Student: The target is a WG repeat-containing protein from a Saprospiraceae bacterium.

Target sequence: MIDRQGNPRTGRPYDQLWYAGEDRWAAELGGRYGYLDTAGQEIVPLQFEQVYSFSEGRAPYQQEQLWGYLDPDGNLITPPQFGLAWSFQNGLARVAFFEGIGFIDRSGKMAIRPDFLDVRDYSEGLARMQR

Starting nanobody sequence: EVQLVESGGGVVQPGGSLRLSCAASGSISNIDVMAWYRQAPGKQRELVALIISDGSTRSADSVKGRFTISRVNAKDTVYLQMNSLRPEDTALYYCYMYQTVNKIVYLYWGQGTLVTVSS

Predicted starting complex, target first:
Amino acid sequence: MIDRQGNPRTGRPYDQLWYAGEDRWAAELGGRYGYLDTAGQEIVPLQFEQVYSFSEGRAPYQQEQLWGYLDPDGNLITPPQFGLAWSFQNGLARVAFFEGIGFIDRSGKMAIRPDFLDVRDYSEGLARMQR
Amino acid sequence: EVQLVESGGGVVQPGGSLRLSCAASGSISNIDVMAWYRQAPGKQRELVALIISDGSTRSADSVKGRFTISRVNAKDTVYLQMNSLRPEDTALYYCYMYQTVNKIVYLYWGQGTLVTVSS
Repeated sequence: MIDRQGNPRTGRPYDQLWYAGEDRWAAELGGRYGYLDTAGQEIVPLQFEQVYSFSEGRAPYQQEQLWGYLDPDGNLITPPQFGLAWSFQNGLARVAFFEGIGFIDRSGKMAIRPDFLDVRDYSEGLARMQR
Repeated sequence: EVQLVESGGGVVQPGGSLRLSCAASGSISNIDVMAWYRQAPGKQRELVALIISDGSTRSADSVKGRFTISRVNAKDTVYLQMNSLRPEDTALYYCYMYQTVNKIVYLYWGQGTLVTVSS
């Protein structure tokens, strides 16, 4: 459990702890990242090199310099395979690798291939959603 | 504990070819990613190529068109065919496999095999 000051009630001292959206707290200890639930239970073990916040039931995680996506229950939606990964917006997430910029859907399937999309127009749509 | 064993490294002249191979010492089921990384002296380890469980591959721009990653179905074996080798390809090459079991990730690294491209 997380108390009113954001401290874990498990007694385990994390190096970093912050709210990552969707009833998940991101936690870091010794350079390893994961997520707790609001009760302070480690739902996603501290095993990743980096994690970001949840959006649309998905969060980017990094292992060995590559990004993938997981869900709030810790299920890995994609293995680490992208050079860069962005948050989900409108059912899609922007990803980058050597083929250029592409988009995946919430199941992790490539929905828009790099040579198929005008990335600028889609990025403007994502910016409108950030307000 | 399963270990990865690389082979196929050596000394080669520029323009030459080598084929690296990597096999697990035991059986690893349902590997999500197989990859090769390399580390040159004084540099950070970098991805060379990866292959994921659906068969798709990715390669670093510096090796695209020259290196090909492949896997043997029914075995936990991955290969890196390196063609048109250049002095800047000189590095220690590491085999890497990524497996997820019940939300726990298991990372497997080889000890590395040295590739030297001498002019």

Tutor: All the structures and outcomes here are computed predictions, with no experimental check behind them.

Student: What happens with tyrosine in place of the binder's Ile52 and alanine in place of its Arg58?

Tutor: Ile52 rests against target Gln81, and Arg58 against target Phe97. The mutant scores far below the starting design, which remains the running best. No reliable binding arrangement emerges, so contacts cannot explain the loss.

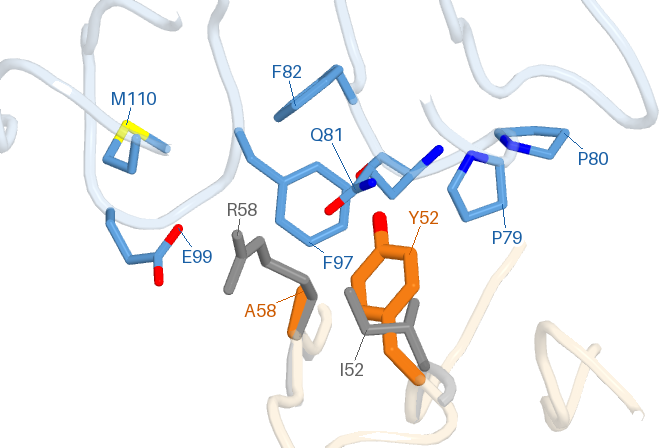
Binder Tyr52 and Ala58 (orange) are overlaid on the earlier pose with the old side chains (gray), near target Gln81, Phe97 and Glu99 (blue). Throughout, dashed lines are the polar contacts of just the one model drawn; the text counts only contacts that most of the models share.

Student: And phenylalanine in place of Tyr98, with glycine in place of Asn102?

Tutor: In CDR3, Tyr98 hydrogen-bonds to target Tyr61 and lies against Gln63, Leu76 and Pro80, while Asn102 has no lasting contact. This pair is expected to enhance affinity greatly and becomes the running best. Phe98 keeps the packing without the hydrogen bond, Gly102 stays uninvolved, and binder Arg58 gains a hydrogen bond to target Gln81. This partly nonpolar patch may prefer a ring without a hydroxyl, or glycine may help the loop turn.

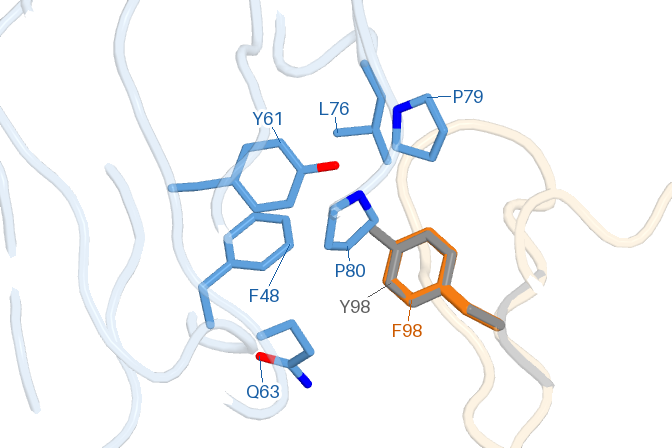
Phenylalanine replaces binder Tyr98 among target Tyr61, Gln63, Leu76 and Pro80.

Student: What about glutamate in place of Asp32 and glutamine in place of Leu107?

Tutor: Asp32 grazes target Pro79, and Leu107 leans on target Gln63. The mutant scores about level with the running best and is not kept. Glu32 also grazes the proline, while Gln107 brushes target Gln63 and Glu64, suggesting that the leucine's packing matters little.

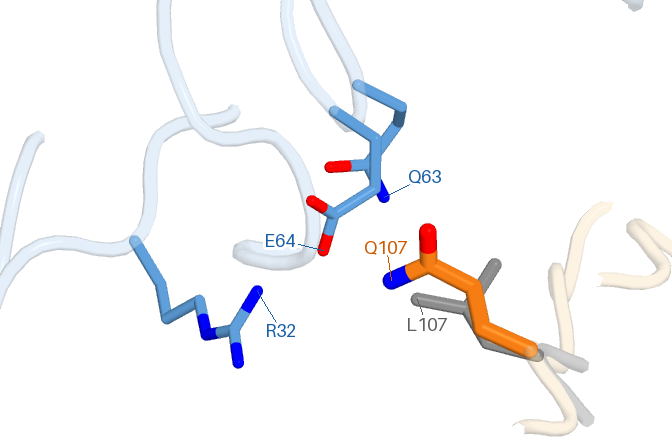
Glutamine replaces binder Leu107 near target Arg32, Gln63 and Glu64.

Student: Suppose we have leucine in place of Val33, valine in place of Thr100 and glutamine in place of Leu107?

Tutor: The old residues touch target Pro79, Leu76 and Gln63, respectively. This mutant scores above the running best and takes over. Leu33 shifts to target Pro80, binder Ile52 picks up Pro79, and Val100 and Gln107 keep the old partners. Leucine's reach may cover the prolines better, and valine may suit the target's leucine better than polar threonine does, but neither effect is isolated.

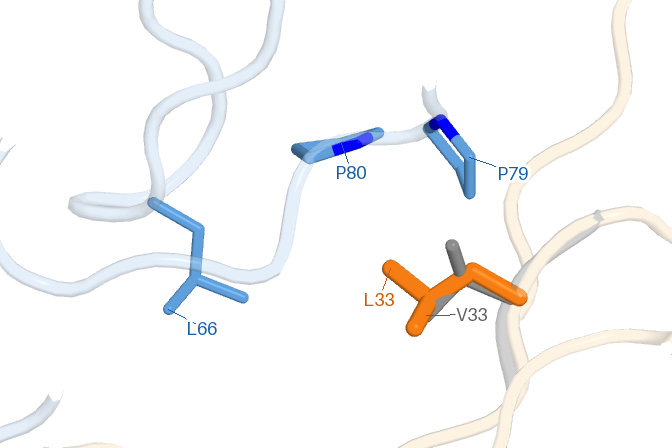
Leucine replaces binder Val33 near target Leu66, Pro79 and Pro80.

Student: How about tyrosine in place of Leu33 and valine in place of Ser59?

Tutor: Leu33 sits on target Pro80, and Ser59 skims target Phe97 and Phe98. These substitutions are expected to reduce affinity sharply. Both new residues keep those contacts, but binder Leu50 loses target Leu66, and binder Ile52 loses target Gln81. The bulky tyrosine may be displacing its neighbours.

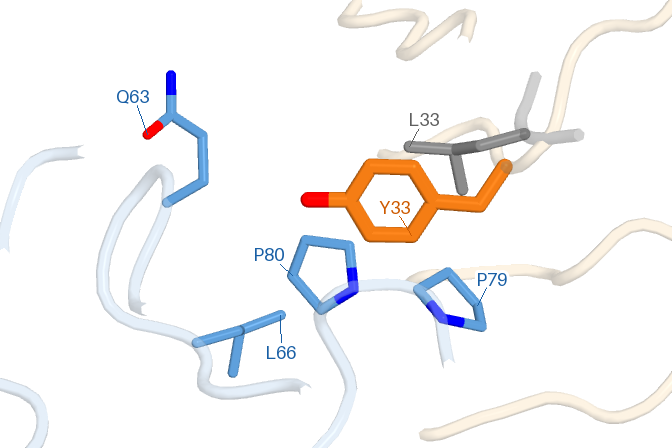
Tyrosine replaces binder Leu33 beside target Leu66, Pro79 and Pro80.

Student: What comes of tyrosine in place of Arg58, tyrosine in place of Phe98 and asparagine in place of Ile104?

Tutor: Arg58 hydrogen-bonds to target Gln81 and touches Phe82 and Phe97. Phe98 meets target Gln63, Leu76 and Pro80, and Ile104 meets target Pro45. The mutant scores far below the running best, with no dependable pose to inspect. It reverses part of an earlier gain, though any of the three substitutions could be responsible.

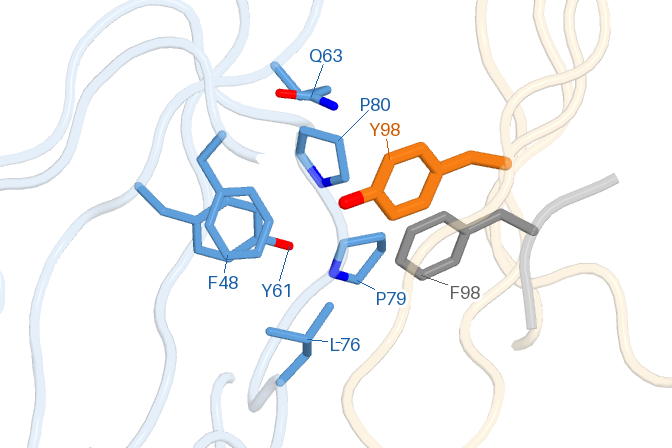
Tyrosine replaces binder Phe98 near target Tyr61, Gln63, Leu76 and Pro80.

Student: And phenylalanine in place of Leu50, with arginine in place of Lys103?

Tutor: Leu50 contacts target Leu66, Gln81 and Phe97. Lys103 lies along target Asp73 and Gly74 and hydrogen-bonds to Gln47 and the Asp73 backbone. The pair is expected to reduce affinity. Phe50 loses target Phe97, while Arg103 keeps the hydrogen bonds and adds one to the target's Ile43 backbone, but gives up its packing. Extra polar contacts apparently fail to repay the poorer fit.

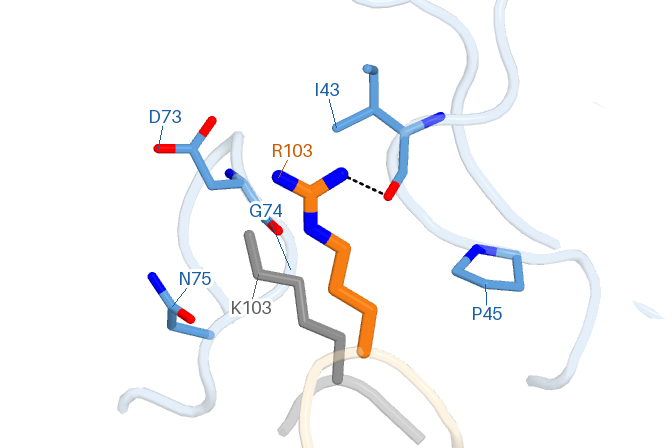
Arginine replaces binder Lys103 near target Ile43, Asp73 and Gly74.

Student: What about asparagine in place of Leu50 and leucine in place of Phe98?

Tutor: Leu50 covers target Leu66, Gln81 and Phe97, and Phe98 covers target Gln63, Leu76 and Pro80. This scores far below the running best. The binder cannot be placed with confidence, so I can only infer that a polar amide and a smaller side chain cover these largely nonpolar patches poorly.

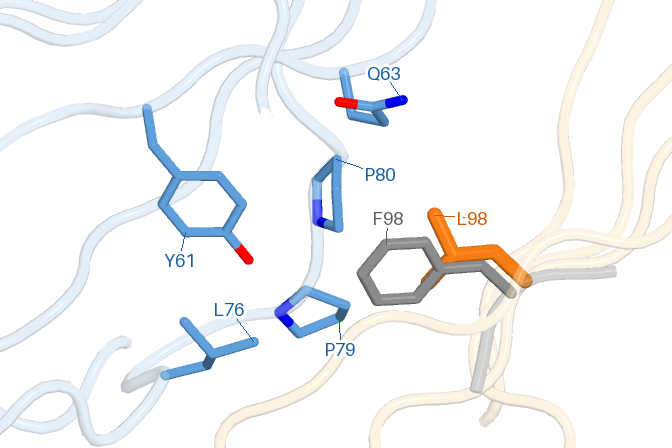
Leucine replaces binder Phe98 near target Gln63, Leu76 and Pro80.

Student: How does glutamate in place of Asp32 fare alongside threonine in place of Ser56?

Tutor: Asp32 only grazes target Pro79, and Ser56 has no consistent partner. The combination is expected to enhance affinity and becomes the running best. Glu32 now settles against the proline, perhaps through its extra methylene, while Thr56 still has no partner. Glutamate appeared earlier in a mutant that made no difference, so the changed surroundings or the threonine may matter.

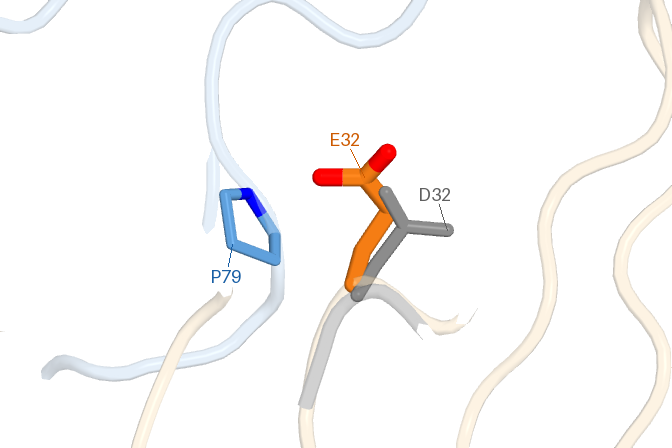
Glutamate replaces binder Asp32 beside target Pro79.

Student: What happens with aspartate in place of Arg58 and leucine in place of Val105?

Tutor: Arg58 now forms a salt bridge with target Glu99, besides contacting Gln81 and Phe97. Val105 rests on target Gln47 and Phe48, with a backbone hydrogen bond to Gln47. The mutant scores far below the running best. Leu105 preserves its contacts, but Asp58 merely brushes target Phe97 and Phe98. A short, negative side chain probably suits the neighbourhood of that glutamate badly.

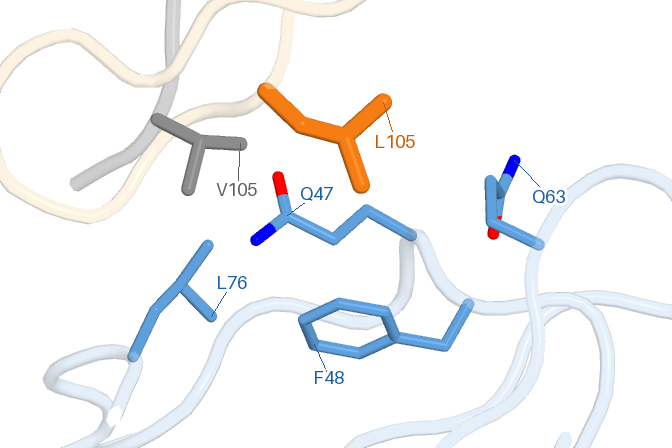
Leucine replaces binder Val105 near target Gln47 and Phe48.

Student: And valine in place of Leu33, with arginine in place of Gln107?

Tutor: Leu33 touches target Pro80, and Gln107 touches target Gln63. Together the substitutions are expected to reduce affinity greatly. Val33 returns to target Pro79. Arg107 forms salt bridges with target Glu49 and Glu64 but approaches the target's positive Arg32, and binder Tyr37 stops packing against Glu64. Repulsion and lost packing may outweigh the bridges.

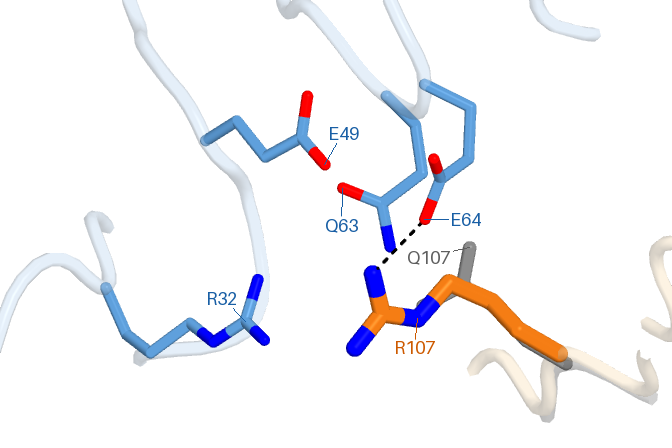
Arginine replaces binder Gln107 among target Arg32, Glu49, Gln63 and Glu64.

Student: What about glutamine in place of Lys103 and tyrosine in place of Val105?

Tutor: Both hydrogen-bond through their backbones to target Gln47. Lys103 also meets target Pro45, Asp73 and Gly74, and Val105 meets Phe48. The result scores far below the running best. Gln103 retains only a hydrogen bond to the Asp73 backbone. Tyr105 hydrogen-bonds to target Gln63 and the Gln47 backbone, yet binder Leu33, Phe98 and Ile104 each lose packing. The large ring may unseat CDR3, or the lysine may be needed to steady it.

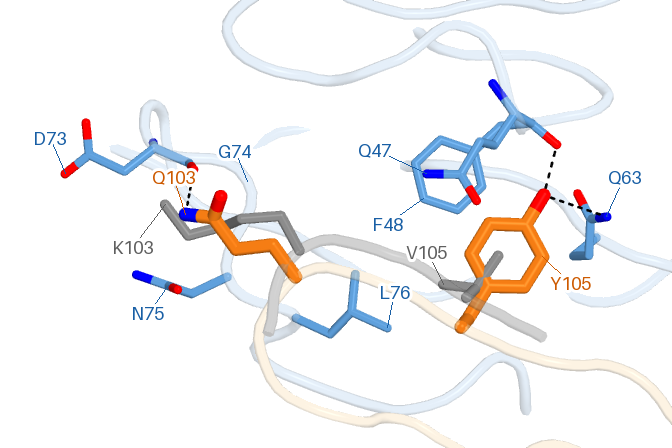
Glutamine and tyrosine replace binder Lys103 and Val105 near target Gln47, Phe48, Gln63 and Asp73.

Student: Suppose we have alanine in place of Leu33 and tyrosine in place of Arg58?

Tutor: Leu33 lies on target Pro80, while Arg58 engages target Gln81, Phe97 and Glu99. This pair is expected to reduce affinity substantially. Ala33 scarcely reaches target Pro79. Tyr58 hydrogen-bonds to target Gln81 and meets Phe97 and Phe98, but cannot form the salt bridge. Lost bulk and lost charge could both contribute.

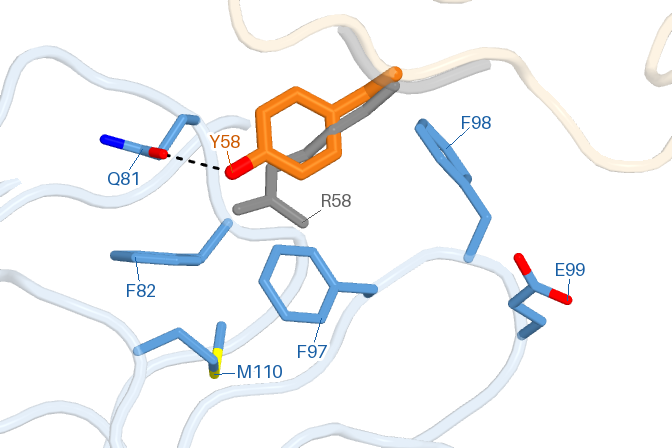
Tyrosine replaces binder Arg58 near target Gln81, Phe97, Phe98 and Glu99.

Student: How about asparagine in place of Arg58 and alanine in place of Val105?

Tutor: Arg58 has those same partners, and Val105 sits against target Gln47 and Phe48. The mutant scores below the running best. Asn58 keeps only target Phe97, and Ala105 only its backbone hydrogen bond. Both side chains seem too short, and asparagine also lacks the charge.

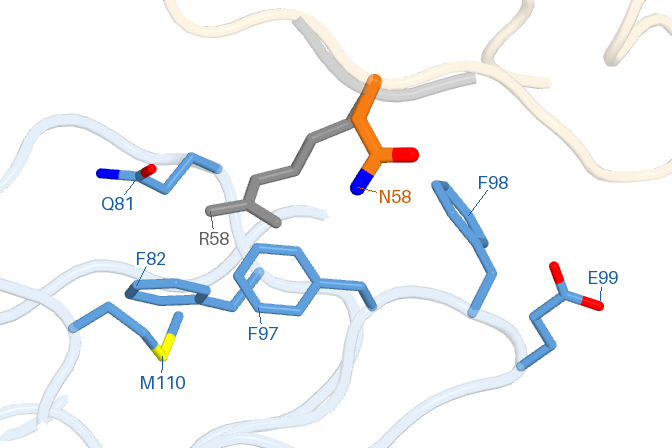
Asparagine replaces binder Arg58 near target Gln81, Phe97 and Glu99.

Student: And serine in place of Val100, with lysine in place of Gln107?

Tutor: Val100 contacts target Leu76, and Gln107 contacts target Gln63. These substitutions are expected to reduce affinity. Ser100 still touches the leucine, though with less nonpolar surface. Lys107 forms a salt bridge with target Glu64 as binder Arg45 loses its own, so it may simply trade one bridge for another. Binder Leu33 also leaves target Pro80.

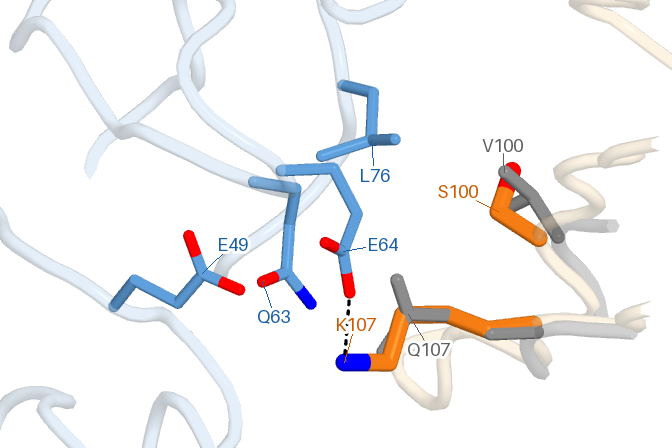
Serine and lysine replace binder Val100 and Gln107 near target Gln63, Glu64 and Leu76.

Student: What comes of lysine in place of Tyr96 and glycine in place of Phe98?

Tutor: Tyr96 leans on target Glu64, and Phe98 on target Gln63, Leu76 and Pro80. The mutant scores far below the running best and yields no trustworthy pose. Removing two aromatic rings plausibly hollows out the interface, though there are no contacts to confirm it.

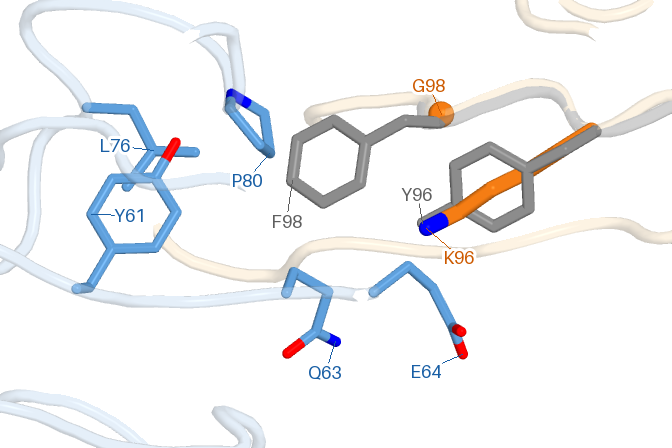
Lysine and glycine replace binder Tyr96 and Phe98, overlaid on the earlier pose near target Gln63, Glu64, Leu76 and Pro80.

Student: Which design is best overall?

Tutor: The one carrying Glu32, Leu33, Thr56, Phe98, Val100, Gly102 and Gln107. It scores far above the start, with a confidently predicted interface.

Its sequence: EVQLVESGGGVVQPGGSLRLSCAASGSISNIELMAWYRQAPGKQRELVALIISDGTTRSADSVKGRFTISRVNAKDTVYLQMNSLRPEDTALYYCYMFQVVGKIVYQYWGQGTLVTVSS

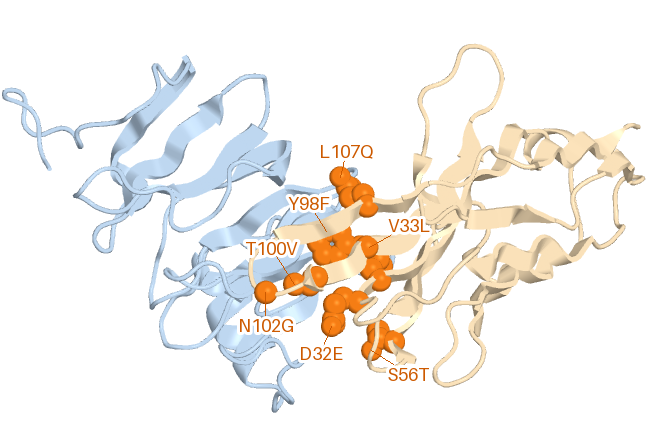
The final complex shows the target in pale blue and the binder in pale orange, with substituted side chains as orange spheres.

Student: What does this target want from a binder?

Tutor: The predictions favor closely fitted nonpolar side chains over target Leu66, Leu76, Pro79 and Pro80, supplied by binder Leu33, Leu50, Ile52, Phe98 and Val100. They favor a long, positive Arg58 reaching target Gln81, Phe97 and Glu99. In CDR3, they favor Lys103 and a compact Val105, whose backbones hold target Gln47. Binder Tyr37, Arg45, Tyr96 and Trp109 remain gathered around target Glu64.

They disfavor replacing binder Arg58 or Phe98, making position 33 smaller or bulkier than leucine, putting rings at 50 or 105, and adding positive charge at 107. Because substitutions come in groups, each preference is an inference, but new hydrogen bonds and salt bridges repeatedly fail to improve predicted affinity when packing is lost alongside them.